Target, a phage tail assembly protein from Paenibacillus: MEIKLVIDKKEKTFTVPFVSARMLRKSVEFSKTRNTSDLSPEDLDEMADYTVDLFGAQFTRDNVYDGLSSHEFIPTVMYLMNAAVSKVNDDAGGNEDPNVRARA

Starting binder: PTLAEQFLALVEDPNSTADDLFFIMKAMMDLVYDKAQATDSLDKKEAADQLFKKFYQVLFKLLVGGISPNDPQLKKDMRELAEAYENVLEILDS

Co-folded model of the target and the binder:
């Protein structure tokens, strides 16, 4: 799994070092506590923090918010959550795309 | 074929995966975003924003909710999304 963030006007690529059981638990908790796609600012912060934690704090919350276009943030984090669960279970077609998709 | 036609083909294909649907929806959102950035019209930007909310609802079910791409209600939601997408593109291109 990887993410591409624009930092200092340059696109940088980061990879997940490993997917911990804590990250799986966070993905499940997020899906269980939200019944709709209506996300509050606090939910967006949680999604940004999830991304930072998933990537082992190689970047900051601000790097996530500033490094993705406004329409990219929610889809990218949702894709990462799904990929983290799928990789742990190894039962879905969810691949670790090299993933221009996460930055676009 | 248009992005909407490609999307609907994937919606109706029982072999489509969440990844297949995510990537085509991402391409659709990217196009809408680019067109909405190119206009100063508040009405056009609002139409794009409402469409993004519909995309996020579908993506939430597919990626976070764990609902199968073959779920009948999710397929219905995706068909409605394709129609909403075409309507908003027409608005943005006007």
């Amino acid at each position: 799994m990887e993410i591409k963030l624009v930092i200092d006007k340059k696109e940088k690529t980061f990879t997940v070092p490993f997917v911990s059981a804590r990250m799986l638990r966070k993905s499940v908790e997020f899906s269980k506590t939200r019944n709709t796609s209506d996300l509050s600012p606090e939910d967006l912060d949680e999604m940004a923090d999830y991304t930072v934690d998933l990537f082992g704090a190689q970047f900051t919350r601000d790097n996530v918010y500033d490094g993705l276009s406004s329409h990219e943030f929610i889809p990218t984090v949702m894709y990462l959550m799904n990929a983290a669960v799928s990789k742990v279970n190894d039962d879905a077609g969810g691949n670790e795309d090299p993933n221009v998709r996460a930055r676009a | 074929p248009t992005l909407a036609e490609q999307f609907l083909a994937l919606v109706e294909d029982p072999n489509s995966t969440a990844d297949d649907l995510f990537f085509i929806m991402k391409a659709m959102m990217d196009l809408v975003y680019d067109k909405a950035q190119a206009t100063d019209s508040l009405d056009k930007k609002e139409a794009a924003d409402q469409l993004f909310k519909k995309f996020y609802q579908v993506l939430f079910k597919l990626l976070v909710g764990g609902i199968s791409p073959n779920d009948p209600q999710l397929k219905k939601d995706m068909r409605e999304l394709a129609e909403a997408y075409e309507n908003v593109l027409e608005i943005l291109d006007s």

All structures and binding changes described here are computational predictions, not experimental observations.

## Variant 1

With Phe23→Gln/Lys26→Ile applied, predicted binding is reduced. In the binder's second helix, Phe23 rests against target Tyr79 and Arg101, whereas glutamine only grazes Tyr79. Isoleucine reaches target Pro75 but cannot form the salt bridge that Lys26 makes with target Glu72. Either loss could account for the decline, and the starting design remains the running best.

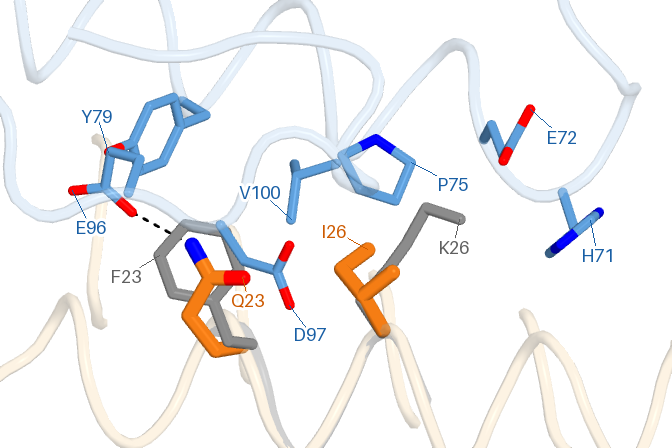
Phe23→Gln/Lys26→Ile near target Glu72, Pro75 and Tyr79, with old side chains gray, new ones orange and target residues blue. In every panel, a dashed line is a polar contact in that particular model; the text goes by what most predictions agree on, which may be fewer bonds.

## Variant 2

With Phe23→Lys/Tyr33→Val, modelled binding weakens sharply. Lys23 finds no stable partner, and the small Val33 keeps target His71 but loses Ser69. The binder shifts on the target, and its Phe52 leaves His71. The two discarded rings probably help seat the second helix, so both are kept.

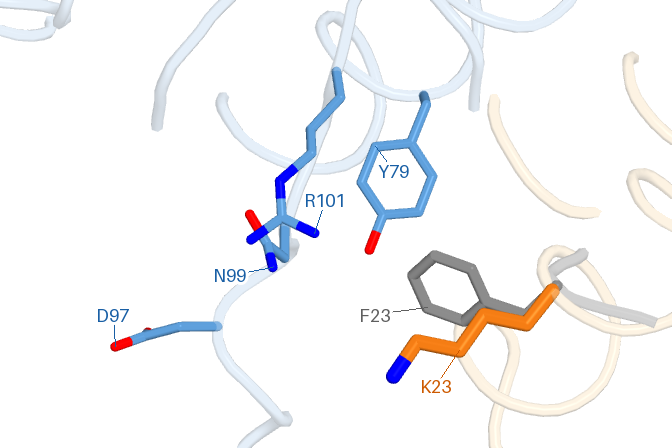
Phe23→Lys with target Tyr79 and Arg101.

## Variant 3

With Ala18→Lys/Tyr56→Asn in place, the binder is predicted to outbind the running best. Lys18, in the second helix, brushes target Asn82. In the third helix, Asn56 retains target Ile74 but gives up Pro75, and a backbone hydrogen bond between binder Leu63 and target Asn82 disappears. These contacts do not explain the gain. Both replacements are carried forward.

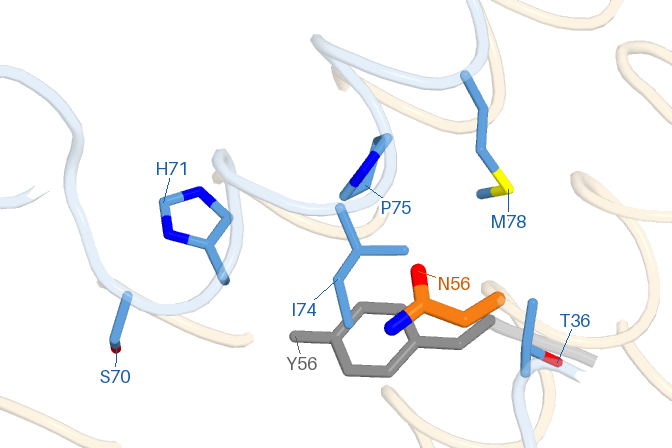
Tyr56→Asn with target Ile74 and Pro75.

## Variant 4

With Phe22→Leu/Phe23→Lys applied, binding is expected to fall. Phe22 lies against target Pro75 and Tyr79, while leucine just skims Tyr79, and Lys23 again has no lasting contact. Binder Asp19 also loses Tyr79, and the bridge from binder Lys26 to target Glu72 breaks. Removing the adjacent rings seems to loosen this whole stretch, and the pair is not adopted.

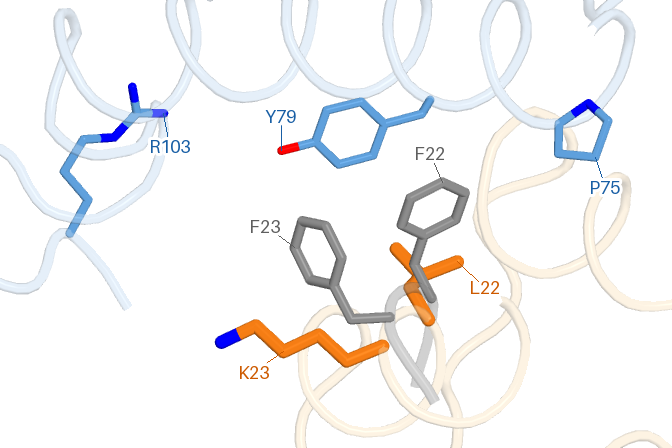
Phe22→Leu/Phe23→Lys with target Pro75, Tyr79 and Arg103.

## Variant 5

With Phe22→Tyr/Leu42→Gln, computed binding holds steady. Tyrosine preserves the aromatic ring and its contacts with target Pro75 and Tyr79. Position 42, in the third helix, makes no steady contact with the target as either residue. The running best is unchanged.

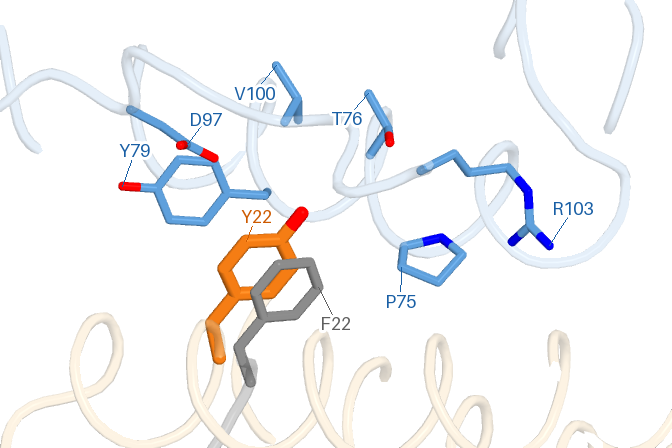
Phe22→Tyr with target Pro75 and Tyr79.

## Variant 6

With Asn56→Met/Phe60→Arg in place, the binder is predicted to fall far short of the running best. Met56 adds contacts with target Pro75 and Met78. Phe60 bridges the target's Arg34–Thr36 loop and Met78, whereas arginine hydrogen-bonds to the loop and abandons Met78. The new polar bonds may be a poor exchange for a buried ring, although the replacements are not tested separately. Neither is kept.

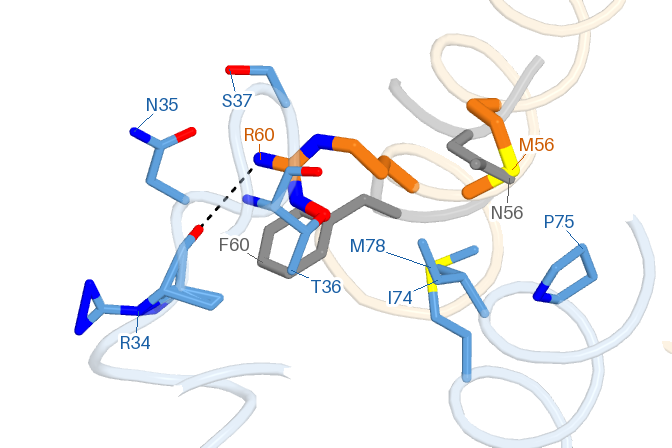
Asn56→Met/Phe60→Arg with target Arg34, Thr36, Ile74 and Met78.

## Variant 7

With Asp19→Asn/Val64→Ile applied, predicted binding is enhanced. Asn19 loses the aspartate's hydrogen bond to target Tyr79. In the third helix, Ile64 keeps the valine's contacts with target Ser31 and Met78 and extends to Phe30 and Met81, while binder Leu63 regains its backbone bond to target Asn82. Better filling of this hydrophobic patch is a plausible cause. The variant becomes the running best.

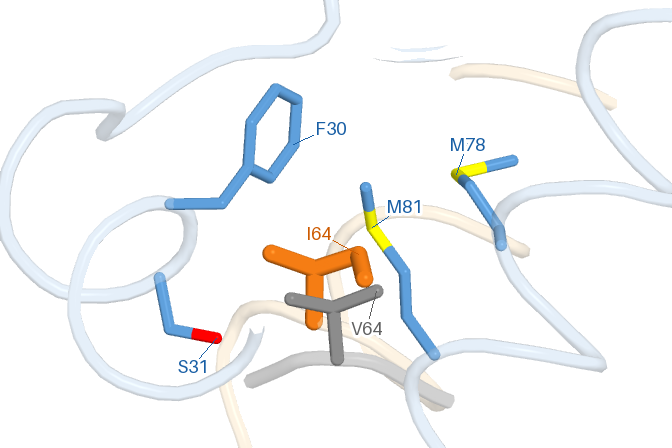
Val64→Ile with target Phe30, Ser31, Met78 and Met81.

## Variant 8

With Asp30→Tyr, modelled binding weakens greatly. Asp30, in the second helix, hydrogen-bonds to target His71 and forms a salt bridge with Arg101, despite the like charge of nearby Glu72. Tyrosine touches His71 and hydrogen-bonds to Arg101, but carries no charge. Binder Lys26 also loses target Glu72, and binder Tyr33 loses target Ser69, suggesting that the bulky ring disrupts a polar network. Asp30 stays.

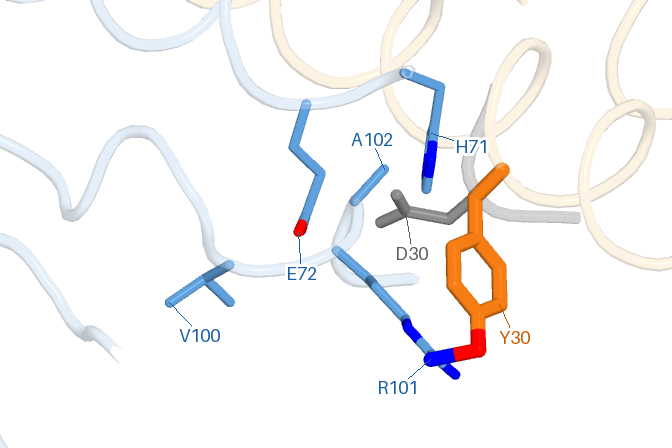
Asp30→Tyr with target His71, Glu72 and Arg101.

## Variant 9

With Ala27→Met/Met29→His in place, the binder is expected to underperform the running best by a wide margin. Met27 lacks even the alanine's slight contact with target Ala102. His29 trades the methionine's nonpolar contact with target Pro75 for a hydrogen bond to the backbone of target His71. Binder Tyr33 also parts from target Ser69, so the second helix may sit less snugly. The pair is dropped.

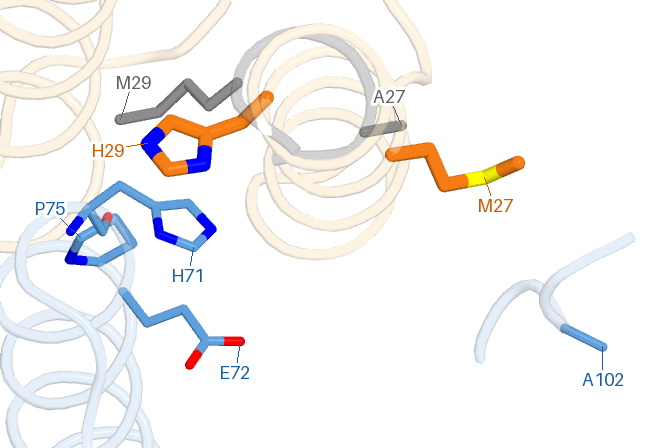
Ala27→Met/Met29→His with target His71, Pro75 and Ala102.

## Variant 10

With Phe52→Leu/Phe60→Tyr applied, computed binding is reduced. In the third helix, Leu52 scarcely reaches target His71, which the phenylalanine contacts well. Tyr60 retains target Thr36 and Met78 but loses Arg34, Asn35 and Ser37, perhaps because its hydroxyl fits poorly against the loop. Either change may contribute, and both phenylalanines remain.

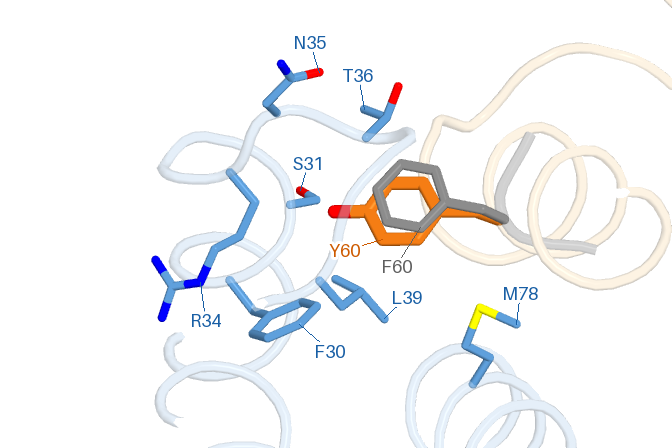
Phe60→Tyr with target Arg34, Asn35, Thr36 and Met78.

## Variant 11

With Asp34→Leu, predicted binding is essentially unchanged. Asp34, in the second helix, forms a salt bridge with target Arg101, and leucine makes no stable contact in its place. This bridge to the target's probably mobile tail therefore seems to contribute little. The running best stands.

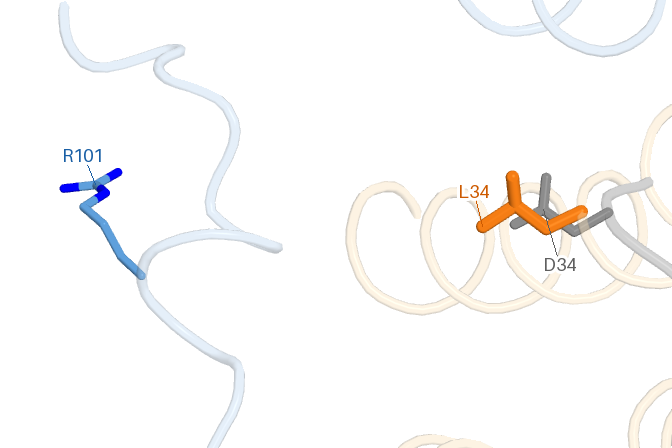
Asp34→Leu with target Arg101.

## Variant 12

With Asn19→Asp/Phe22→Tyr in place, the binder is predicted to match the running best. Asp19 restores the hydrogen bond to target Tyr79, and Tyr22 keeps target Pro75 and Tyr79 while losing Pro98. Since reverting position 19 has no evident cost here, Ile64 is the likelier source of the gain in variant 7. Neither replacement is retained.

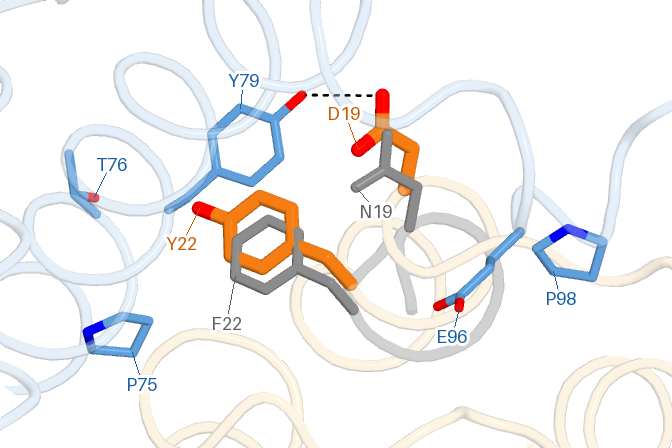
Asn19→Asp/Phe22→Tyr with target Pro75, Tyr79 and Pro98.

## Variant 13

With Phe22→Met/Tyr33→Leu applied, predicted binding is severely reduced. The complex cannot be modelled reliably, so no new contacts can be assigned. The rings removed lie against target Pro75, Tyr79 and Pro98 (Phe22) and target Ser69 and His71 (Tyr33), and may anchor opposite ends of the helix's binding face. The variant is set aside.

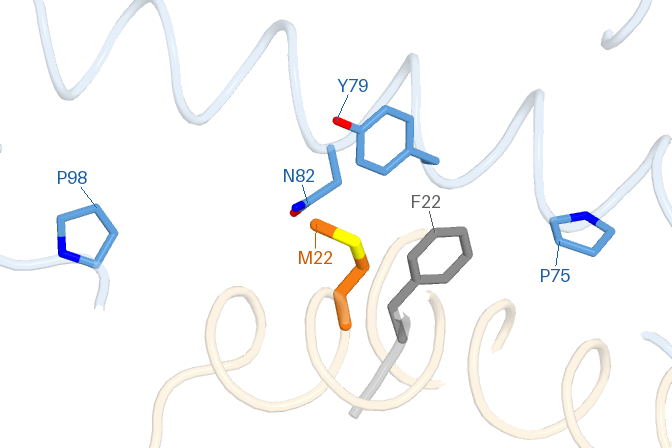
Phe22→Met with target Pro75, Tyr79 and Pro98.

## Variant 14

With Phe22→Tyr/Asn56→Ile, modelled binding stays level. Tyr22 again holds target Pro75 and Tyr79. Ile56 extends from target Ile74 to Pro75 and Met78, and binder Ile64 gains a backbone hydrogen bond to target Ser31. More nonpolar contact at position 56 brings no evident benefit, and the running best is retained.

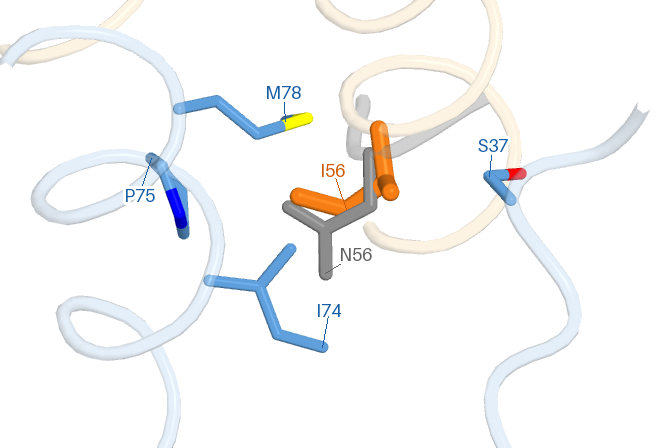
Asn56→Ile with target Ile74, Pro75 and Met78.

## Variant 15

With Phe22→Leu/Lys26→Met in place, the binder is expected to trail the running best by far. Leu22 keeps only target Tyr79, and Met26 exchanges the salt bridge to target Glu72 for contact with Pro75. Binder Phe23 and Leu63 both lose target Tyr79. As in variant 1, removing a ring together with the lysine's charge appears costly, and the pair is discarded.

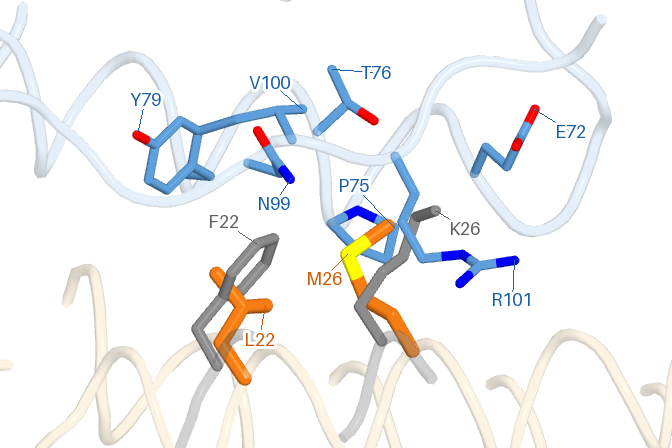
Phe22→Leu/Lys26→Met with target Glu72, Pro75 and Tyr79.

## Variant 16

With Gly65→Lys applied, computed binding is enhanced. Gly65, in the third helix, has no steady contact with the target. Lysine hydrogen-bonds to the backbone of target Ser31 and Arg34, where a helix gives way to a loop. Its positive charge probably suits the carbonyl groups exposed at that helix end. The replacement is carried forward.

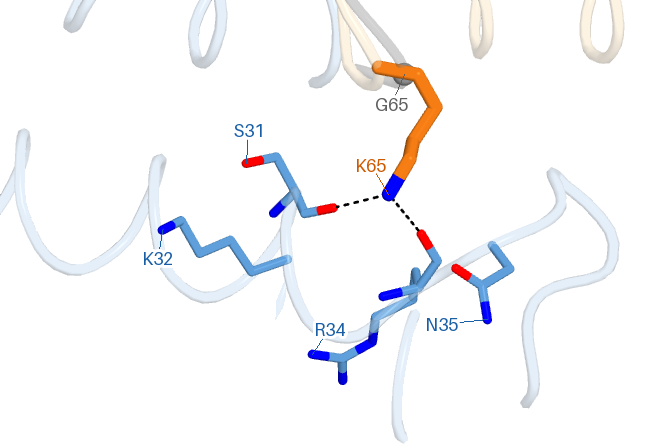
Gly65→Lys with target Ser31 and Arg34.

## Resulting design and target preferences

The best design overall carries Ala18→Lys/Asp19→Asn/Tyr56→Asn/Val64→Ile/Gly65→Lys. Its interface is modelled with confidence, and it is predicted to bind far better than the starting design.

Final binder: PTLAEQFLALVEDPNSTKNDLFFIMKAMMDLVYDKAQATDSLDKKEAADQLFKKFNQVLFKLLIKGISPNDPQLKKDMRELAEAYENVLEILDS

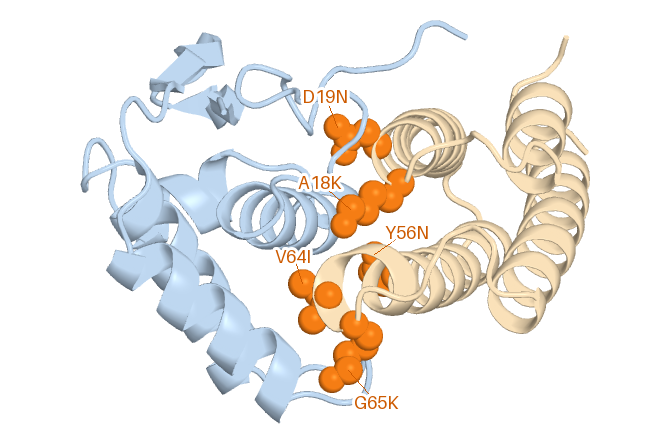
The whole final complex, with the target pale blue, the binder pale orange and side chains that differ from the start as orange spheres.

On the binder's second helix, the predictions favor aromatic side chains: Phe or Tyr at 22 against target Pro75 and Tyr79, Phe23 beside Tyr79, and Tyr33 against Ser69 and His71. Between them, they favor Lys26 paired with target Glu72, a nonpolar Met29 on Pro75, and a small, acidic Asp30 by His71 and Arg101.

On the third helix, they favor Phe52 at target His71, Phe60 between the Arg34–Ser37 loop and Met78, Ile64 in the patch formed by Phe30, Met78 and Met81, and Lys65 reaching the backbone of Ser31 and Arg34. Binder Leu59 and Leu63 also line the interface but are untested, while positions 19, 34, 42 and 56 appear tolerant.

The predictions argue against replacing the interface rings with aliphatic or polar side chains, removing the charge at 26, or placing a bulky ring at 30. New hydrogen bonds do not appear to compensate for lost nonpolar contact. Only the replacements at 30, 34 and 65 are tested alone, so the other preferences are inferred from pairs.